# An antibody Fv against a PaaI family thioesterase

Target, a PaaI family thioesterase from Saccharopolyspora sp. ASAGF58: MDDRQVATLEMMRDQIIPNSPFTALLGTEITVCSDGVAELEVPIRKDLTQHHGFAHGAIVGCVADNACTWAAASIVGDVVTAEYKLHLLAPAVGDKLIGRGRVVKASSRLVIAAGDVFAVTGEKEKHVATVLATIIPVTKPAKS

Starting Fv: VH: QVQLQQSGAELVRPGTSVKISCKASGYTLKNYTFGWVKQRPGHGLEWIGDINPYRGYENYNEKFKGKATLTADTSSSTAYMQLSSLTSEDSAVYFCATRFMIADYWGQGTTLTVSS VL: DIQMTQSSSSFSVSLGDRTTITCKASEDIDLFLAWFQQKPGNAPRLLISGAHNLQTGVPSRFSGSGSGKDYTLSITSLQTEDVATYYCQQREVGRKTFGGGTKLEIK

The site centres on the target strand carrying Thr31 and Cys33 and the following loop at Asp35. Heavy-chain CDR-H3 lies against Cys33, CDR-H1 and CDR-H2 reach target Glu29 and Glu39, and the light chain spans target Asp35, Ile75 and Lys105. Numbering runs sequentially along each chain. All structures and binding changes come from a model's assessment of each variant, not from measurement.

## The loops around target Asp35

The first design is heavy-chain Y105N + light-chain T56R + light-chain R91K. Of the original residues, Arg91 grazes target Asp35, while Tyr105 and Thr56 make no lasting contact. With these mutations, predicted association deteriorates sharply, and the model cannot place the Fv reliably. Such sparse contacts do not explain the loss.

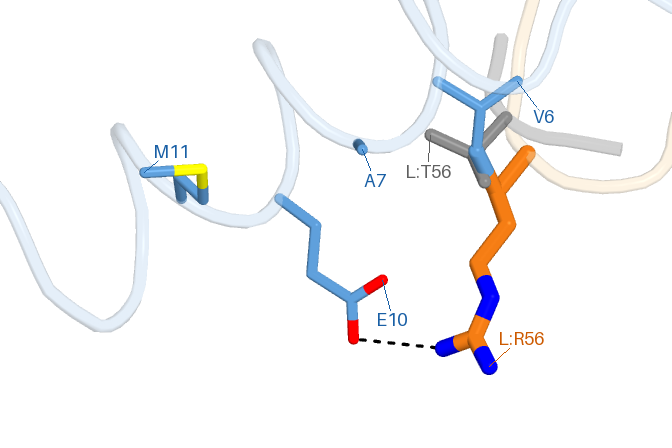
Light-chain T56R, with the old side chain gray, the new one orange, and target Val6, Ala7, Glu10 and Met11 blue. Only one of the repeated predictions is pictured each time, with dashes for its possible hydrogen bonds; the description keeps to bonds found in a majority of the models.

In heavy-chain I102T + light-chain V93R, the outgoing isoleucine brushes the target helix around Ala73 to Ile75, and the valine rests on target Asp35. This variant is likely to bind far less avidly than the incumbent, still the starting Fv. No dependable complex emerges. Both mutations make a nonpolar side chain polar, which may be the cost, even with an aspartate near the new arginine.

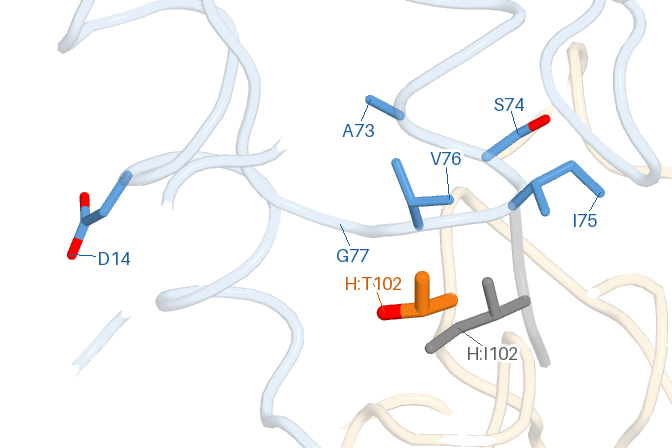
Heavy-chain I102T with target Ala73, Ser74, Ile75 and Gly77.

Next comes heavy-chain Y54T + light-chain L31N + light-chain F32Y. Binder Tyr54 lies on target Thr31, binder Leu31 on target Ser107, and binder Phe32 across target Asp35, Gly36, Ile75 and Val103. Binding drops steeply, per the model, and the docking becomes uncertain. Disturbed packing is a plausible cause, though no single mutation can be blamed.

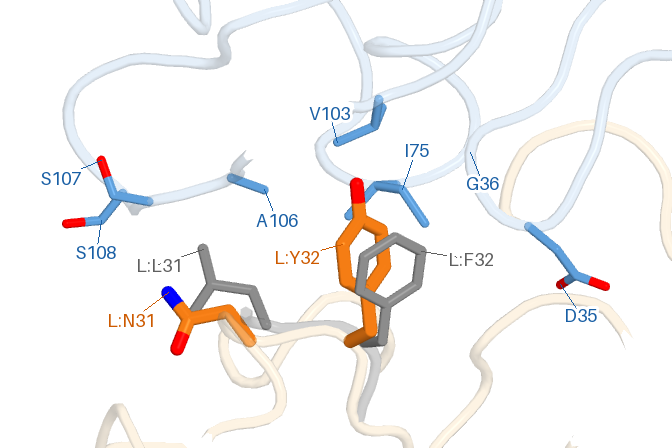
Light-chain L31N + F32Y, overlaid on the earlier pose, with target Asp35, Ile75, Val103 and Ser107.

Heavy-chain Y57L + heavy-chain R99K + light-chain D30V replaces a tyrosine skimming target Val32, an arginine paired with target Asp35 and an aspartate paired with target Lys105. The variant loses much of its predicted affinity and has no trustworthy pose. Valine cannot form a salt bridge, and lysine may not reproduce arginine's reach.

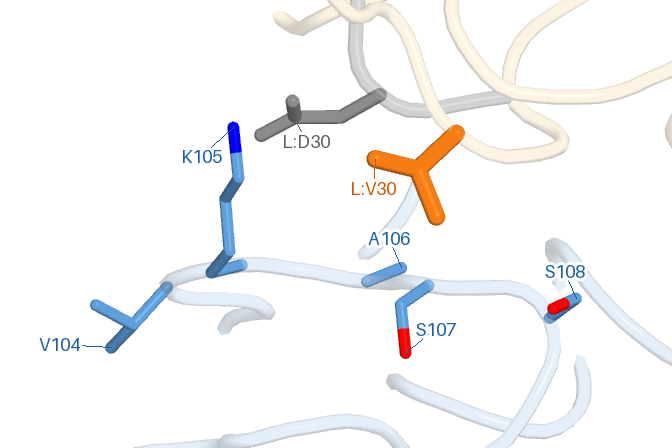
Light-chain D30V with the target segment from Val104 to Ser108.

## CDR-L2 and the contact at target Cys33

In heavy-chain N31T + light-chain N53W + light-chain K96R, binder Asn31 starts at the edge of target Thr31, binder Asn53 hydrogen-bonds to the backbone of target Val76, and binder Lys96 pairs with target Asp35. Following these mutations, the modelled complex shows impaired binding. The arginine keeps the salt bridge, and in a shifted pose the tryptophan lies on target Val76 and the C-terminal stretch around Pro141. Extra contact with that tail apparently does not repay the other changes.

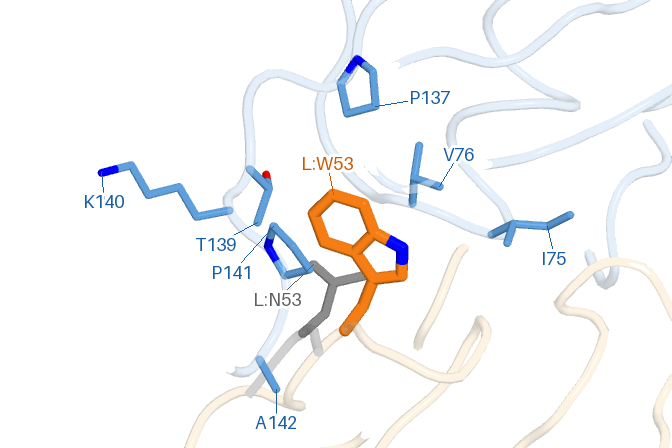
Light-chain N53W with target Val76, Pro137, Thr139, Lys140 and Pro141.

Heavy-chain L29I + heavy-chain F100Y + light-chain D28P alters a leucine grazing target Ile30, a phenylalanine on target Cys33 and an aspartate bridged to target Lys105. The combination is expected to leave affinity about intact, and the incumbent stays. The Fv shifts, the tyrosine touches target Arg13 as well as Cys33, and the proline gives up the bridge. That bridge may be dispensable, or its loss offset.

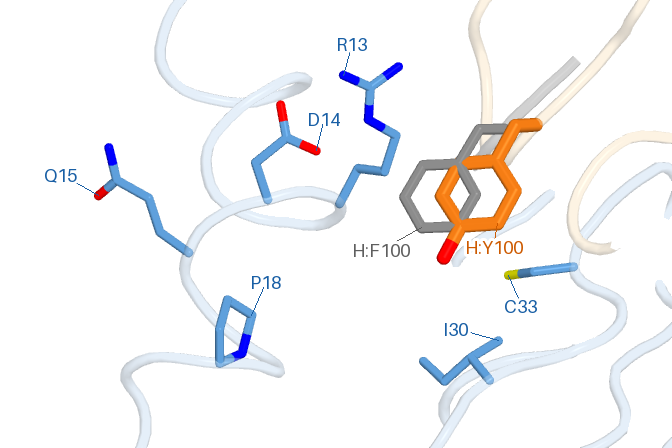
Heavy-chain F100Y with target Arg13, Ile30 and Cys33.

The next design is heavy-chain Y27M + heavy-chain M101L + light-chain G50N. Binder Met101 sits against target Cys33 and Ala73, the glycine just reaches target Ile75, and the tyrosine has no stable partner. Computed association seems to weaken. The leucine keeps a backbone hydrogen bond to target Cys33 but trades Ala73 for Met12, Gln15 and Ile17. The new methionine finds target Met11, and the asparagine bonds to the backbone of target Ile75. The pose shifts and salt bridges to target Glu29, Glu39 and Lys105 break, perhaps outweighing these gains.

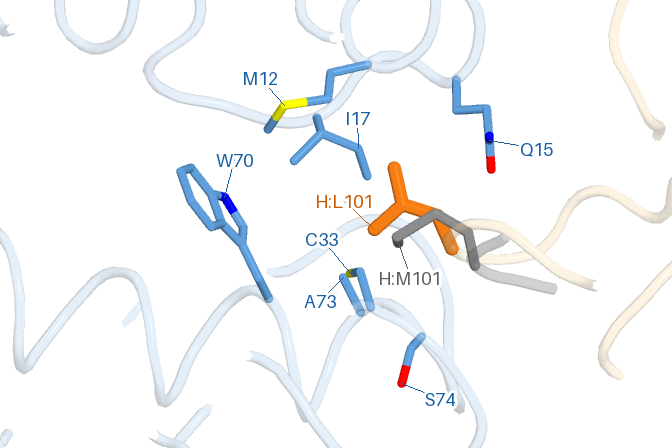
Heavy-chain M101L with target Met12, Gln15, Ile17, Cys33 and Ala73.

## CDR-H2 and the flanks of CDR-H3

Heavy-chain R55K + R99S + F100R changes arginines paired with target Glu39 and Asp35, respectively, and the ring on target Cys33. This variant is predicted to bind far less avidly than the incumbent, with no well-defined docking. Putting a charge in place of a nonpolar contact may contribute, as may the lost bridge to target Asp35.

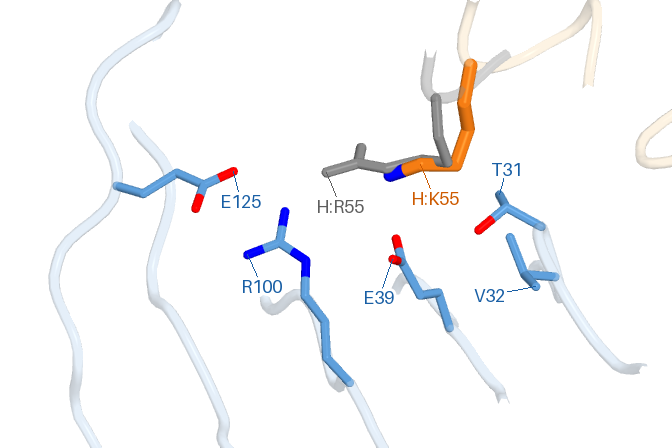
Heavy-chain R55K, overlaid on the earlier pose, with target Thr31, Glu39 and Arg100.

In heavy-chain N52Q + R55K, the original asparagine lightly touches target Thr31 and Val32, and the arginine pairs with target Glu39 while close to the like charge of target Arg100. Binding rises, per the model, and this becomes the incumbent. The glutamine rests on target Val32, and the lysine bridges both Glu39 and Glu41 of the target, though Arg100 remains near. Heavy-chain Thr33 and Tyr57 gain hydrogen bonds to target Ser34 and Glu39. A better fit to the acidic patch is plausible, but the two mutations cannot be separated.

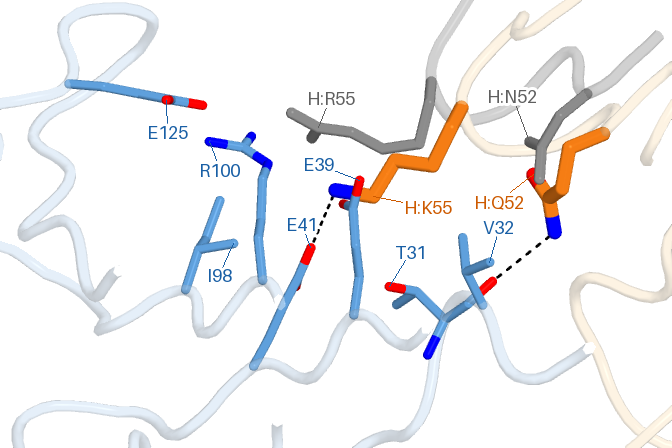
Heavy-chain N52Q + R55K with target Val32, Glu39, Glu41 and Arg100.

On that background, heavy-chain R99T + I102L replaces the arginine bridged to target Asp35 and the isoleucine skirting target Ile75. The variant loses modelled affinity. The threonine settles on target Ser34, the leucine meets target Val6 and Ile75, and light-chain Arg91 pairs with target Asp35. The shifted pose gives up the recent bonds to target Ser34 and Glu41, which may matter.

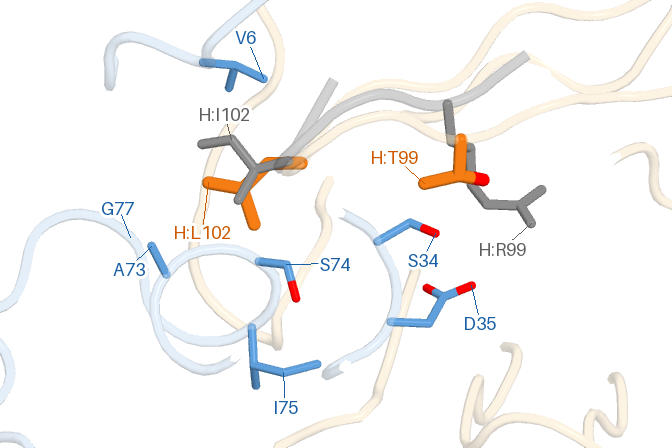
Heavy-chain R99T + I102L with target Val6, Ser34, Asp35 and Ile75.

Heavy-chain Y32Q + R99T + I102L repeats that pair on the same incumbent and also replaces a tyrosine grazing target Met11. The predicted complex shows improved binding, and all three mutations are carried forward. Threonine and leucine again meet target Ser34 and Ile75, while the glutamine only brushes target Thr31. Y32Q alone separates this design from the previous one, so it makes the difference in this setting. The smaller side chain may let CDR-H1 settle onto the strand, since heavy-chain Leu29 and Lys30 now lie against target Thr31.

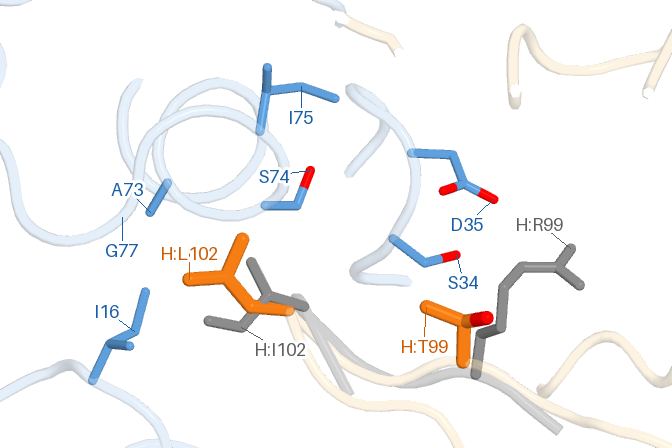
Heavy-chain R99T + I102L with target Ile16, Ser34, Asp35 and Ile75.

Heavy-chain Y57K + heavy-chain E58T + light-chain H52S changes residues with no persistent target contact in the incumbent. It is expected to raise affinity and becomes the new incumbent. The replacements make no lasting contact either, but the Fv shifts, bringing heavy-chain Val2 and Leu29 onto target Leu9 and heavy-chain Tyr27 onto target Arg13. The effect looks indirect, and the contacts do not reveal its origin.

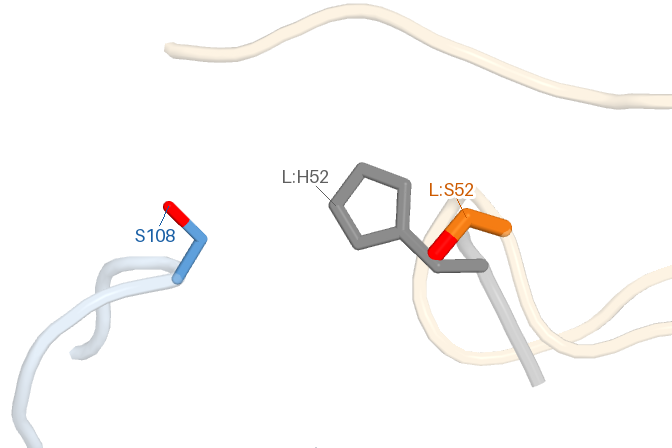
Light-chain H52S with target Ser108.

## The CDR-H3 tip and CDR-H1

Next is heavy-chain M101S + light-chain D30E + light-chain E92Y. The methionine now nestles among target Ala7, Cys33, Trp70, Ala73 and Ser74, the aspartate pairs with target Lys105, and binder Glu92 has no regular partner. Predicted association deteriorates greatly, leaving the pose unresolved. Serine is probably too small and polar for the methionine's pocket, although the other mutations may contribute.

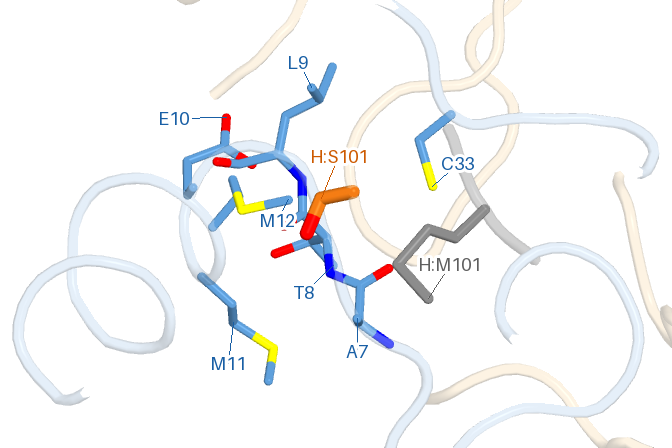
Heavy-chain M101S, overlaid on the earlier pose, with target Ala7 through Met12 and Cys33.

In heavy-chain T28L + heavy-chain Q52M + light-chain R91Y, the threonine and glutamine only skim target Leu9 and Val32, while the arginine bridges to target Asp35. The variant is likely to bind much less avidly than the incumbent, and the model finds no convincing placement. With heavy-chain Arg99 already gone, removing another positive partner of target Asp35 may be costly.

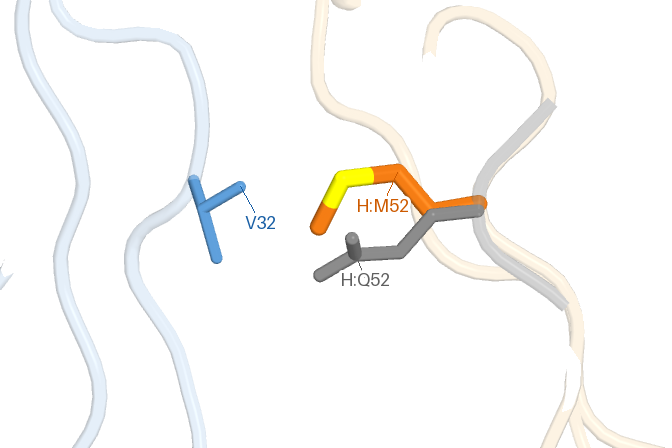
Heavy-chain Q52M, overlaid on the earlier pose, with target Val32.

Heavy-chain K55E + F100P + M101S replaces a lysine now paired with target Glu125, a phenylalanine covering target Ala7, Thr8, Leu9, Met12 and Cys33, and the pocket methionine. Binding falls heavily, per the model, with no reliable structure. The likely reasons are loss of the loop's hydrophobic bulk, proline's backbone constraint and a negative charge facing glutamate.

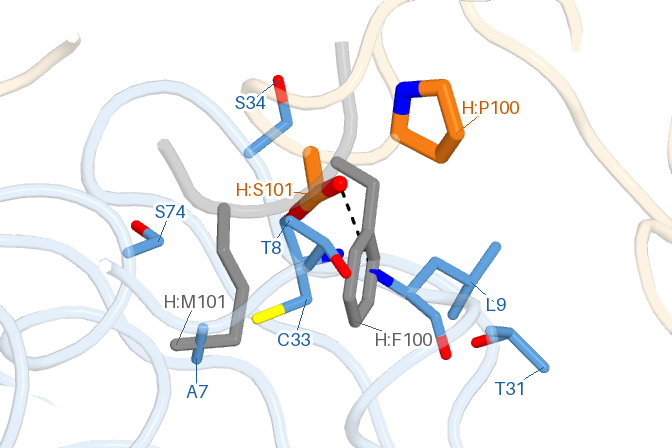
Heavy-chain F100P + M101S with target Ala7, Leu9, Cys33 and Ser74.

In heavy-chain Y27F + heavy-chain K30P + light-chain G50Y, the original tyrosine lies along target Leu9, Met12 and Arg13, the lysine touches target Thr31 and pairs with target Glu41, and the glycine grazes target Ile75. The variant loses a great deal of computed affinity. The Fv docks differently: the phenylalanine only brushes the target's N-terminal region, the proline is disengaged, and the new tyrosine meets target Val76. A weakened CDR-H1 grip or added bulk in CDR-L2 could each displace it.

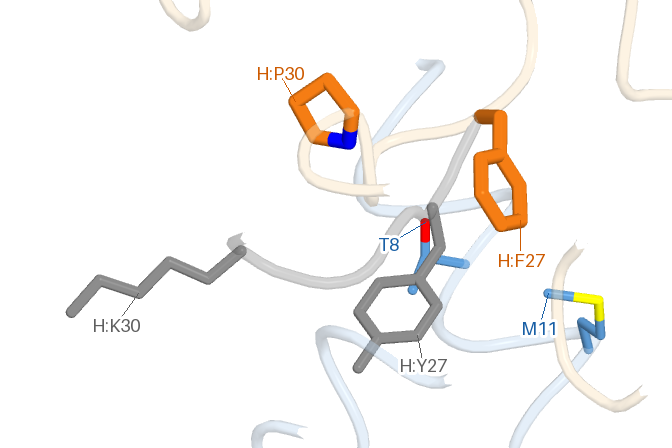
Heavy-chain Y27F + K30P, with the old binder overlaid on the new pose, and target Thr8 and Met11.

## The whole interface

The best design carries heavy-chain Y32Q + N52Q + R55K + Y57K + E58T + R99T + I102L and light-chain H52S. It is predicted to bind far better than the starting Fv, with a confidently modelled interface.

Its sequence: VH: QVQLQQSGAELVRPGTSVKISCKASGYTLKNQTFGWVKQRPGHGLEWIGDIQPYKGKTNYNEKFKGKATLTADTSSSTAYMQLSSLTSEDSAVYFCATTFMLADYWGQGTTLTVSS VL: DIQMTQSSSSFSVSLGDRTTITCKASEDIDLFLAWFQQKPGNAPRLLISGASNLQTGVPSRFSGSGSGKDYTLSITSLQTEDVATYYCQQREVGRKTFGGGTKLEIK

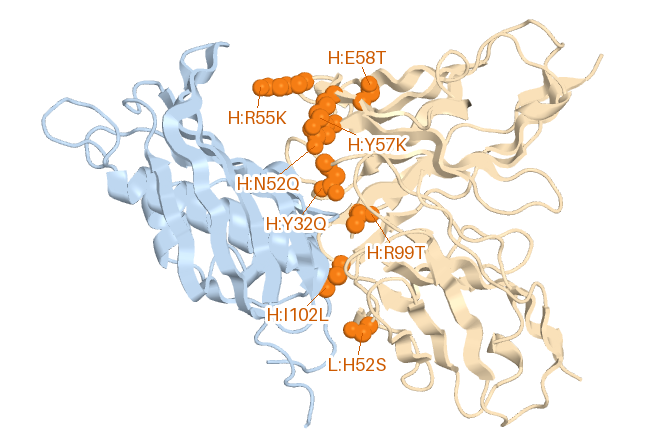
The final complex, with the target pale blue, the binder pale orange and side chains that differ from the start as orange spheres.

The predictions favor a hydrophobic CDR-H3 tip: an aromatic ring at heavy-chain 100 between target Leu9 and Cys33, methionine at 101 reaching target Trp70 and Ala73 while its backbone bonds to Cys33, and an aliphatic residue at 102 by target Ile75. Alongside, heavy-chain Tyr27 and Leu29 cover target Leu9, and heavy-chain Asn31 pairs its backbone with target Thr31. Glutamine is preferred to tyrosine at heavy-chain 32, at least with Thr99 and Leu102 on that chain.

Around this core they favor complementary charges: light-chain Arg91 and Lys96 at target Asp35, light-chain Asp30 at target Lys105, and heavy-chain Lys30 and Lys55 at target Glu41 and Glu125. Light-chain Phe32 and Val93 supply nonpolar packing beside the target's Asp35 loop.

They disfavor designs that put small polar or charged residues at the CDR-H3 tip, proline at heavy-chain 30 or 100, or more bulk at light-chain 50 and 53. Each of those mutations came with others, so these cautions are inferences from combinations.